# Nanobody substitutions against a predicted metal-binding protein from Bacillota

Target sequence: MKNIAILTCLKANDVCTGASCLDAFYNKKGFFTQYTNDDTKLVAFWTCNGCDEVLLNNQEGLLEKLERILSVKTDIVHVGICTEIIDEQTHKKVLCPKIQEIVDFLQKNNIKVVFGTHK

Starting nanobody: DVQLVESGGGLVQPGGSLRLSCAASGFTDDDNTMGWFRQAPGKEREFIGAIVVRSDFTFYAVSVKGRFTISRDNSKNTLYLQMNSLRPEDTAVYYCAARPIVADPRDRKDYWGQGTLVTVSS

A model of the two together, with the target as the first chain:
């Protein structure tokens, strides 16, 4: 049994329902094909706290989300492509700084991070 | 069961430093978060920062980041708050807190110390 969580960008909720990520998880498509021979459980589908300056300052709320991720014994977090942004100086895709902060926590706590869901 | 006792508060001039200590007892594992809060008169309690005990990963409120540092001494079960570049607006009662890491927040029991007063004044 592998406990899997999906992490997406809060801002993407303007147009995204998570349906493609969920379809890929349940049907073992995309980046979930690696679990073909595994039992998997989706323990969380969650987001950052957003890019708005008011939401960015809620470090206590972020800590609470991260505590919950630890408490459900998460093994692997798949990070959705919606968490990437374009660096205006290099014109390359980079991970959103807020998502990078979460990834740093996950890795420090020995949770595997996979960049990708349905694509 | 779990007990938290703060010390190190006092009067300090603006620009000064203080180190607060929180002696902890009664913990049976490292699946908990420890942290600091403060409450100024007439204001709501404010999160200052925390440490996830298992990994030593720290979090800081924006208002104190770069000036305050949280650390822990495992051998003494003691949490520290090093406060530098203190300002009058840092005047408050400072509380040490701890909580278990649980899936359902309704099952969570938070533990609090009694608080220690920090006054920053000329």
């Amino acid at each position: 049994m592998k406990n899997i969580a999906i992490l997406t960008c809060l801002k993407a909720n303007d147009v995204c329902t998570g349906a493609s990520c969920l379809d890929a998880f349940y049907n073992k498509k995309g980046f979930f094909t690696q679990y073909t021979n595994d039992d998997t459980k989706l323990v969380a589908f969650w987001t950052c706290n957003g890019c708005d300056e008011v939401l960015l300052n809620n470090q206590e709320g972020l800590l609470e989300k991260l505590e919950r991720i630890l408490s459900v014994k998460t093994d692997i977090v798949h990070v959705g492509i919606c968490t990437e942004i374009i660096d205006e100086q290099t014109h390359k895709k980079v991970l959103c700084p807020k998502i990078q902060e979460i990834v740093d926590f996950l890795q420090k706590n020995n949770i595997k991070v996979v960049f990708g869901t349905h694509k | 069961d779990v007990q938290l006792v703060e010390s190190g508060g006092g009067l300090v001039q603006p620009g000064g430093s203080l180190r607060l200590s929180c002696a902890a007892s009664g913990f049976t594992d490292d699946d908990n978060t420890m942290g600091w809060f403060r409450q100024a008169p007439g204001k709501e309690r404010e999160f200052i920062g925390a440490i996830v005990v298992r990994s030593d990963f720290t979090f800081y409120a924006v208002s104190v980041k770069g000036r305050f540092t949280i650390s822990r001494d495992n051998s003494k079960n003691t949490l520290y708050l090093q406060m530098n570049s203190l300002r009058p607006e840092d005047t408050a009662v400072y509380y040490c807190a701890a909580r278990p890491i649980v899936a359902d927040p309704r099952d969570r029991k938070d533990y609090w110390g009694q608080g220690t007063l920090v006054t920053v004044s000329s």

The site lay on the target's helices, at residues 56–72 and 101–109, where hydrophobic L63, L66, L70 and F105 sat among charged side chains. All structures and outcomes here were computed, and none was measured. Numbering is sequential along each chain rather than by an antibody scheme.

In the starting binder, T33 of CDR1 hydrogen-bonded to target E67, while V52, F57 and F59 of CDR2 gathered around target F105. In CDR3, R99 and R108 formed salt bridges with target E67 and E64, respectively, and I101 lay against target E67, L70 and S71. Framework F37 and F47 rested on target E60.

## F57->Y/A103->L/P105->E

The calculation favored F57->Y/A103->L/P105->E over the starting design. Binder P105 had rested against target R68, and glutamate turned this into a salt bridge. Binder Y57 kept target F105 and K108 but lost D104, while L103 traded a backbone hydrogen bond to target S71 for a light touch on S71 and V72. Binder R108 gained a bridge to target E67 but approached the like-charged R68. Charge pairing at R68 plausibly helped, although no substitution was isolated. All three were carried forward.

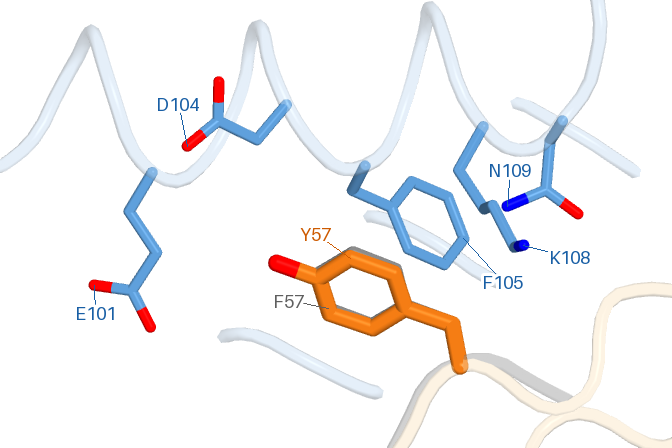
F57->Y near target D104, F105 and K108, with the old side chain gray, the new one orange and target residues blue. The close-ups each come from a single predicted structure, whose polar contacts are dashed; some don't hold up in repeat predictions, and the text doesn't count them.

## F59->V/I101->T/R108->F

F59->V/I101->T/R108->F was strongly disfavored against the best design so far. No reliable pose emerged, so only the old contacts offered clues. Binder F59 had covered target L62, L63, L66 and F105, which valine may be too short to span. Threonine made position 101 smaller and more polar, and phenylalanine could not replace the salt bridges from binder R108 to target E64 and E67.

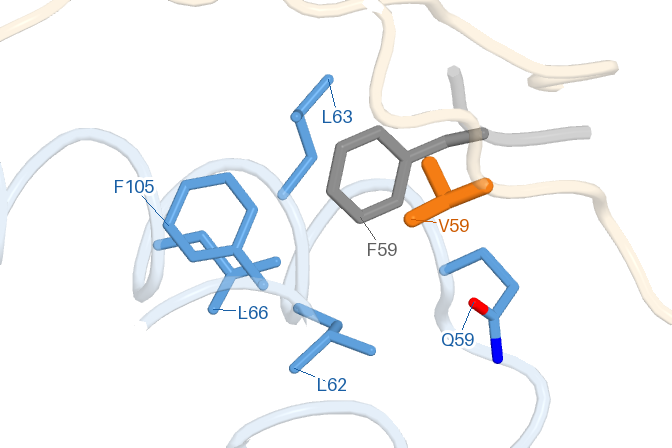
F59->V beside target L62, L63, L66 and F105.

## V52->L/R108->E

The calculation strongly disfavored V52->L/R108->E. Binder L52 touched target F105 as valine had, and binder L103 settled against target V72. The charge reversal at 108 exchanged bridges to target E64 and E67 for one to R68. That may have been a poor trade, since it placed an acid near the target's glutamates, though the larger leucine could also have contributed.

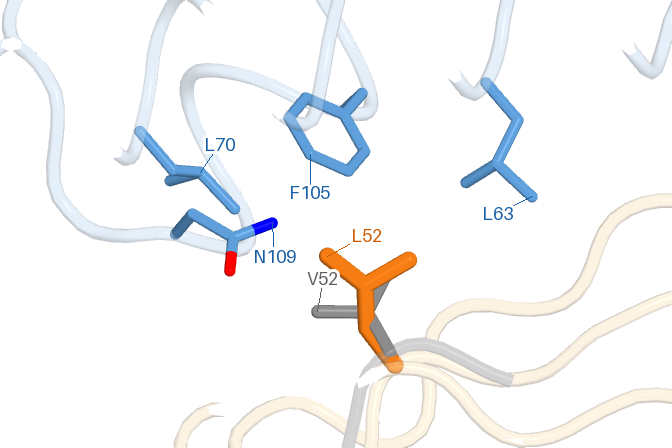
V52->L among target L63, L70, F105 and N109.

## I101->T/L103->M

Candidate I101->T/L103->M was disfavored by a wide margin. Binder T101 retained target L70 and S71 but lost isoleucine's contact with E67. Binder M103 reached target K73, whereas leucine had grazed S71 and V72. Reduced nonpolar coverage of the helix by position 101 was a possible cause, inseparable here from the effect of methionine.

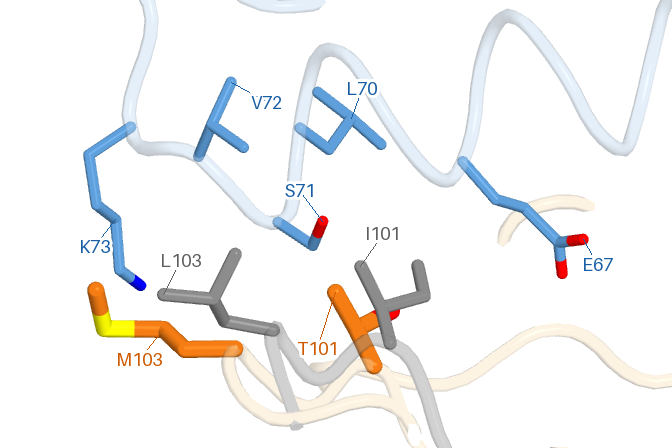
I101->T/L103->M along target E67, L70, S71, V72 and K73.

## S55->Q/Y57->N

With S55->Q/Y57->N, the design was heavily disfavored. Binder S55 had touched target K108 and hydrogen-bonded to N109; glutamine instead lay against L70 and N109. Binder N57 still met target F105 and K108 and took over the hydrogen bond to N109, but binder V52 lost target F105. Removing the aromatic ring may have left that hydrophobic surface less well covered.

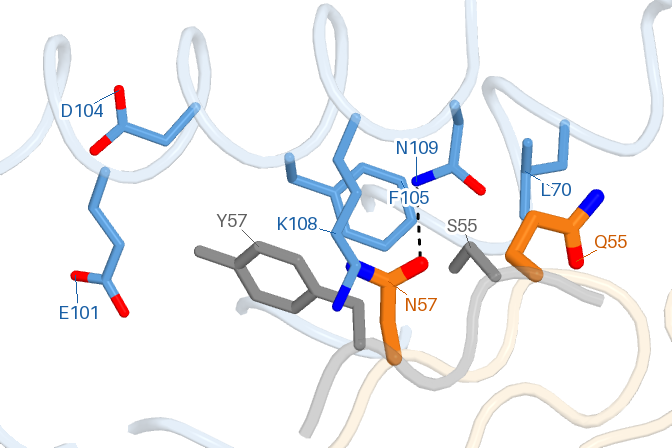
S55->Q/Y57->N near target L70, F105, K108 and N109.

## F59->Y/L103->V

F59->Y/L103->V was strongly disfavored by the calculation, and the binder could not be placed with confidence. Tyrosine would bring a hydroxyl among target L62, L63, L66 and F105, where burial without a partner could be costly. Binder L103 had made only marginal contact, but an effect of shortening it could not be excluded.

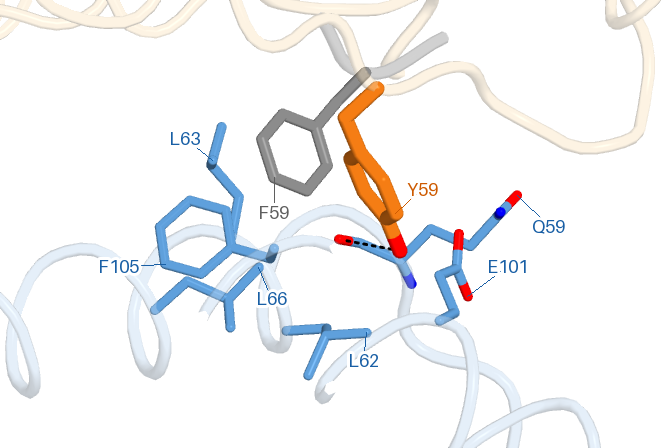
F59->Y facing target L62, L63, L66 and F105.

## T33->V/Y57->F

The calculation disfavored T33->V/Y57->F. Binder V33 touched target L63 and E67 but lacked the hydroxyl for threonine's hydrogen bond to E67. Restoring binder F57 recovered contact with target D104 alongside F105 and K108. The missing hydrogen bond was a reasonable explanation, although the reversion might also have mattered.

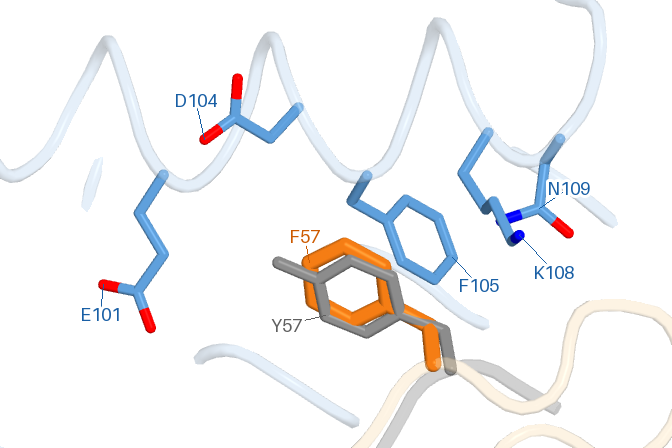
Y57->F beside target D104, F105 and K108.

## V52->W/I101->A/R108->H

V52->W/I101->A/R108->H was sharply disfavored and gave no dependable pose. Tryptophan may have crowded the space where binder V52 met target F105. Alanine removed most of the side chain that had lain on target E67, L70 and S71. Histidine, shorter than arginine and mostly neutral, was unlikely to sustain the bridges to target E64 and E67.

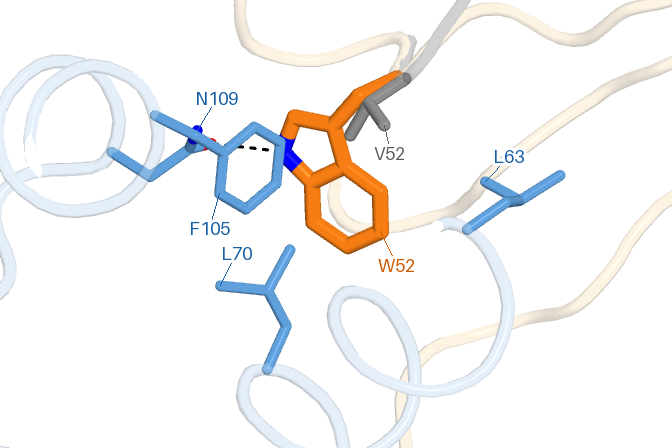
V52->W near target L63, L70, F105 and N109.

## V52->W/R99->F

The pair V52->W/R99->F was also strongly disfavored. Its contacts could not be assigned reliably. Binder R99 had paired with target E67, and phenylalanine offered that carboxylate no charge complement. Tryptophan again added bulk at binder position 52, but its own cost remained unknown because it was never tried alone.

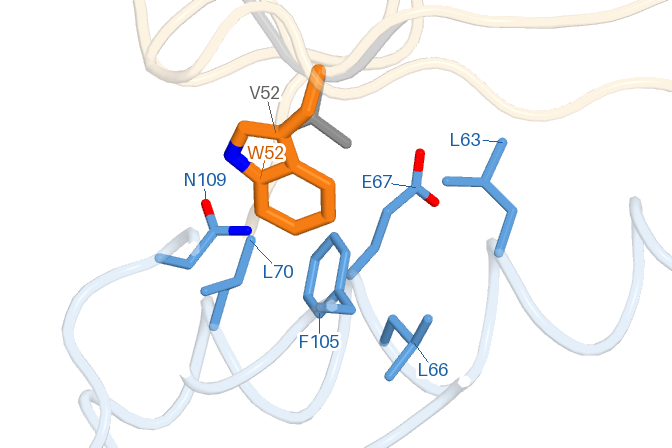
V52->W laid onto the earlier design's pose, with target L63, E67, L70 and F105.

## Y57->W/F59->M

Y57->W/F59->M was favored by the calculation. Binder W57 kept the contacts with target F105 and K108. Binder M59 retained target L62 and L63, gave up L66 and F105, and added Q59, while binder V52 largely withdrew from target F105. The broad indole may have covered the target's phenyl ring and lysine chain better, with flexible methionine adapting to the leucines, but the contacts alone did not explain the gain. This candidate became the best design so far, and both substitutions were carried forward.

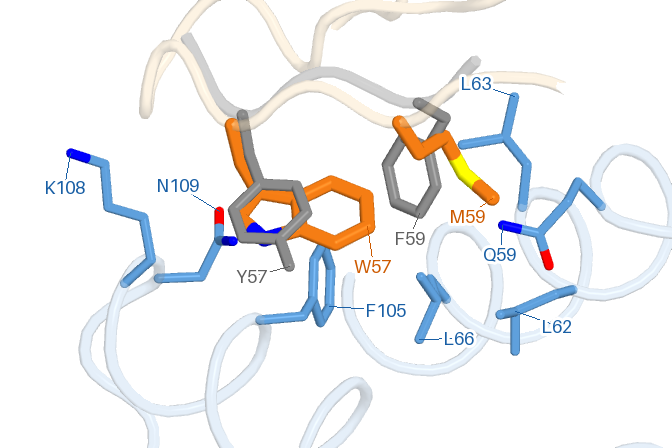
Y57->W/F59->M against target Q59, L62, L63, F105 and K108.

## S55->D/I101->P

Relative to that design, S55->D/I101->P was strongly disfavored, and its pose was uncertain. Aspartate put a charge where binder S55 had made a neutral hydrogen bond to target N109. Proline may have distorted CDR3 where binder I101 had fitted against target E67, L70 and S71.

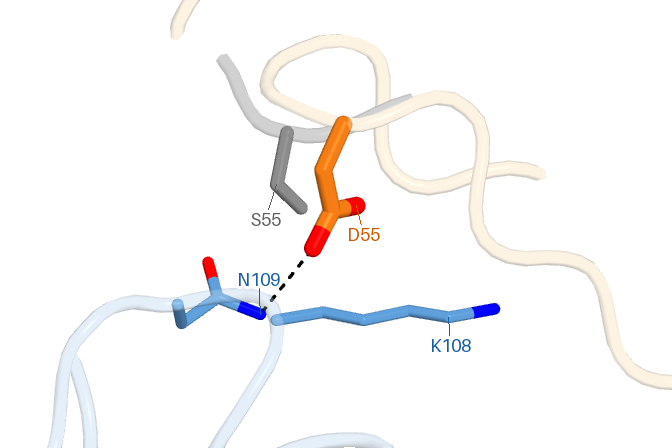
S55->D next to target K108 and N109.

## S55->H/W57->F

The calculation disfavored S55->H/W57->F by a large margin. Binder H55 preserved the hydrogen bond to target N109 and also leaned against it, while binder F57 met target F105 and K108 as tryptophan had. These similar contacts left the result unexplained; a smaller ring at 57 or extra bulk at 55 might have been responsible.

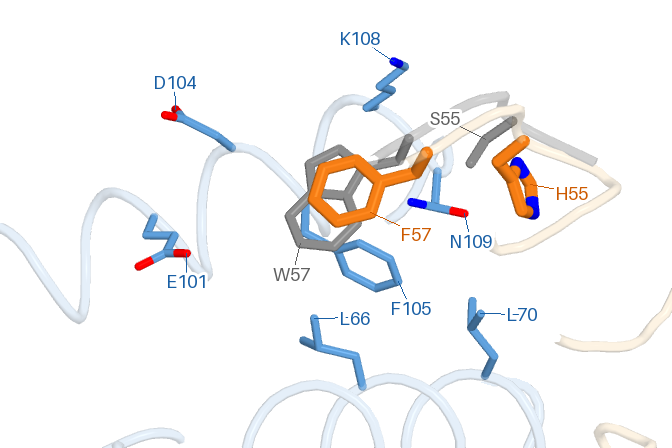
S55->H/W57->F around target F105, K108 and N109.

## T33->H/M59->S/V102->A

T33->H/M59->S/V102->A was heavily disfavored, with no trustworthy model of the complex. Small, polar serine probably could not replace binder M59 against target L62 and L63. Histidine may not have reproduced the hydrogen bond from binder T33 to target E67. Binder V102 had only brushed target S71, leaving little direct contact to lose.

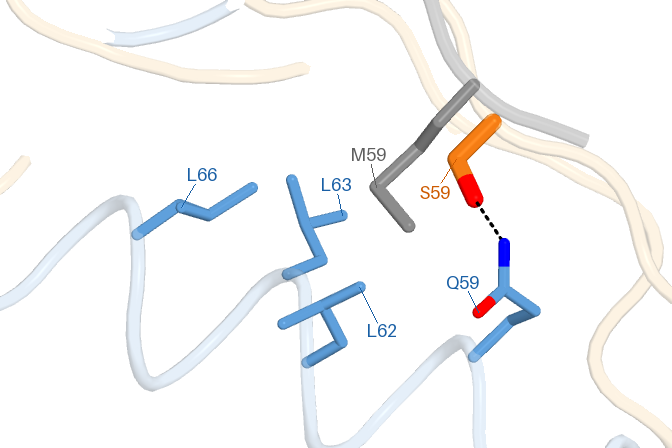
M59->S opposite target Q59, L62, L63 and L66.

## W57->K/R108->D

Candidate W57->K/R108->D was strongly disfavored, and its placement remained unresolved. In the previous pose, lysine would replace the binder's aromatic contact with target F105 and sit near the positive K108. Aspartate would face target E64, formerly the salt-bridge partner of binder R108. Either substitution could therefore have introduced repulsion.

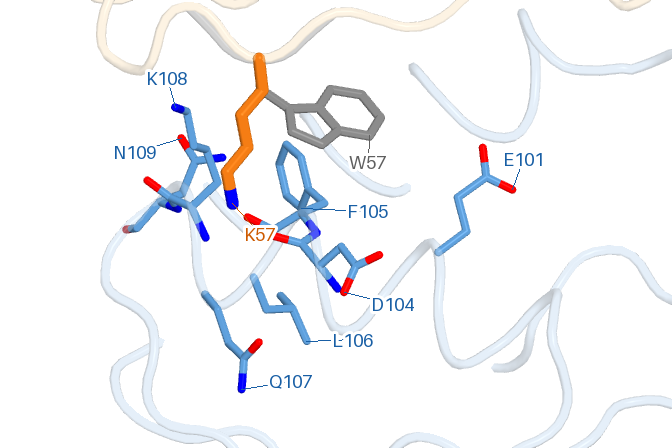
W57->K laid onto the earlier design's pose, near target D104, F105 and K108.

## T33->E/V52->Y/I101->L

The calculation sharply disfavored T33->E/V52->Y/I101->L and produced no convincing pose. Glutamate replaced the binder's hydrogen-bond donor to target E67 with a potentially repelling charge. Tyrosine needed more room than binder V52, which had skimmed target L70, F105 and N109. Leucine kept position 101 hydrophobic but changed its branching.

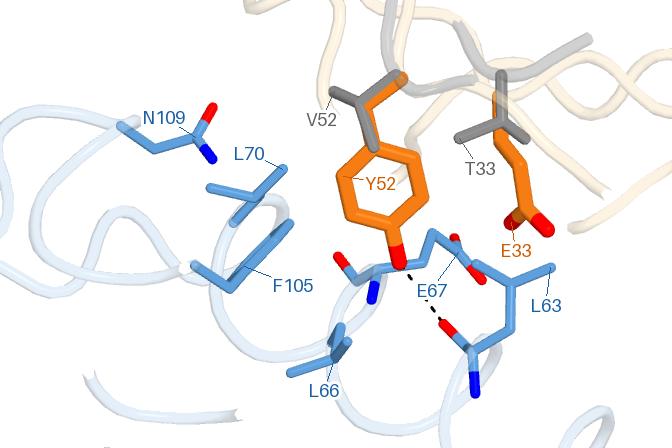
T33->E/V52->Y near target L63, E67, L70 and F105.

## A50->F/I101->Q/E105->Q

A50->F/I101->Q/E105->Q was disfavored by a wide margin, and its interface could not be modelled reliably. Binder A50 in CDR2 already touched target L63, suggesting little space for a phenyl ring. The glutamines made binder position 101 polar beside target L70 and removed the charge with which binder E105 had paired with target R68.

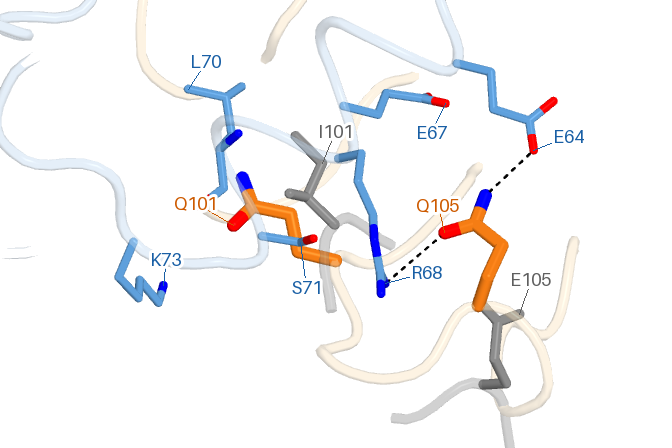
I101->Q/E105->Q along target E67, R68, L70 and S71.

## A50->L/M59->D/V102->I

With A50->L/M59->D/V102->I, the design was strongly disfavored and lacked a well-defined pose. Aspartate at binder position 59 would bring a carboxylate against target L62 and L63, while leucine at 50 could crowd the same patch. Isoleucine at 102 was a milder change at the edge of the interface, with an unknown contribution.

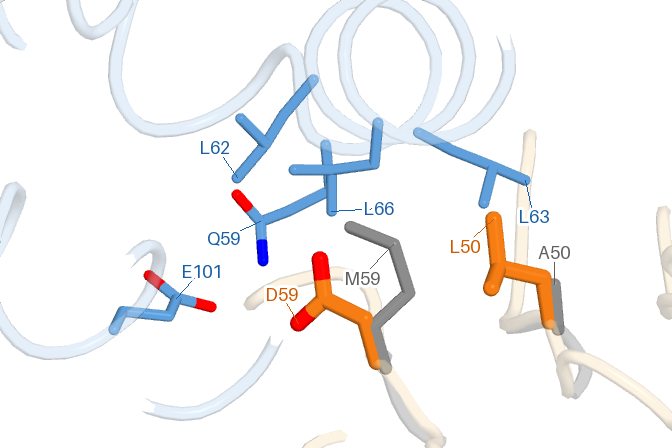
A50->L/M59->D laid onto the earlier design's pose, with target Q59, L62, L63 and L66.

## S55->W/I101->Y/R108->Y

The calculation strongly disfavored S55->W/I101->Y/R108->Y, leaving the binder's position in doubt. Large aromatic rings replaced a compact hydrogen-bond partner of target N109, an aliphatic contact with target L70 and a salt bridge to target E64. Crowding and lost polar pairing were both plausible causes.

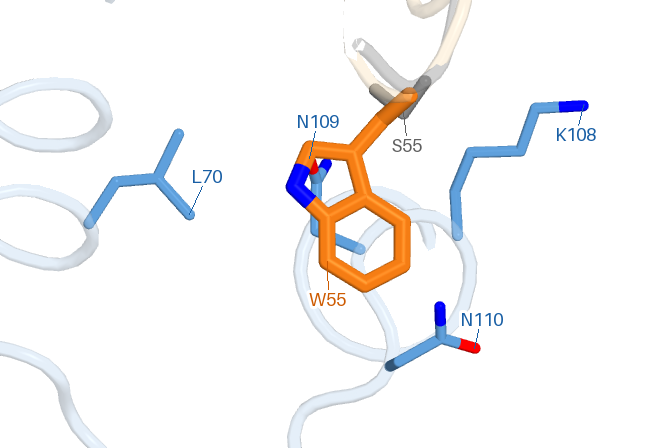
S55->W laid onto the earlier design's pose, beside target L70, K108, N109 and N110.

## Final design: F57->W/F59->M/A103->L/P105->E

The best design overall came from the Y57->W/F59->M candidate and retained the earlier A103->L/P105->E. It was favored over the start, and its predicted interface was moderately confident.

Final nanobody: DVQLVESGGGLVQPGGSLRLSCAASGFTDDDNTMGWFRQAPGKEREFIGAIVVRSDWTMYAVSVKGRFTISRDNSKNTLYLQMNSLRPEDTAVYYCAARPIVLDERDRKDYWGQGTLVTVSS

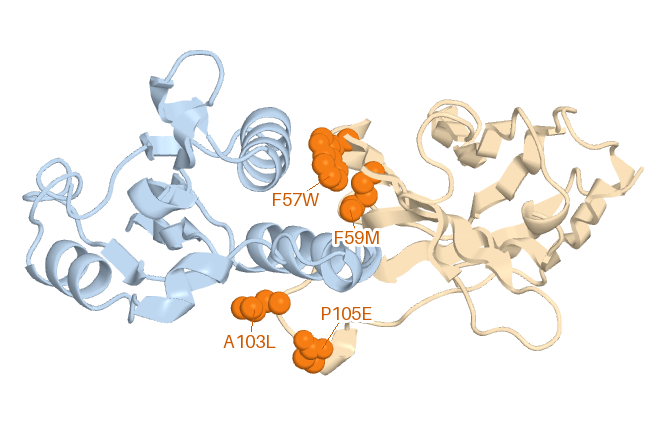
The whole final complex, with the target pale blue, the binder pale orange and side chains that differ from the start as orange spheres.

## What the predictions favored at this site

The predictions favored hydrophobic coverage by CDR2: a large aromatic, W57, against target F105 and K108, a flexible nonpolar M59 against target L62 and L63, and a small A50 beside target L63. In CDR3, branched aliphatic I101 covered target E67, L70 and S71, and L103 met target V72. Framework F37 and F47 supported the interface around target E60, and the backbone of binder Y60 hydrogen-bonded to target Q59.

Around these contacts, the favored design matched charges, pairing binder R45 with target E60, R99 with target E67, R108 with target E64 and E105 with target R68. Small hydroxyl side chains at binder T33 and S55 supplied hydrogen bonds to target E67 and N109, respectively.

The calculation disfavored candidates that enlarged binder positions 50, 52 or 55, removed the aromatic ring at 57, put a short or polar side chain at 59, or replaced T33, R99, I101, E105 or R108. Because every candidate combined substitutions, these preferences remained inferences about individual positions, and any gain in affinity was only predicted.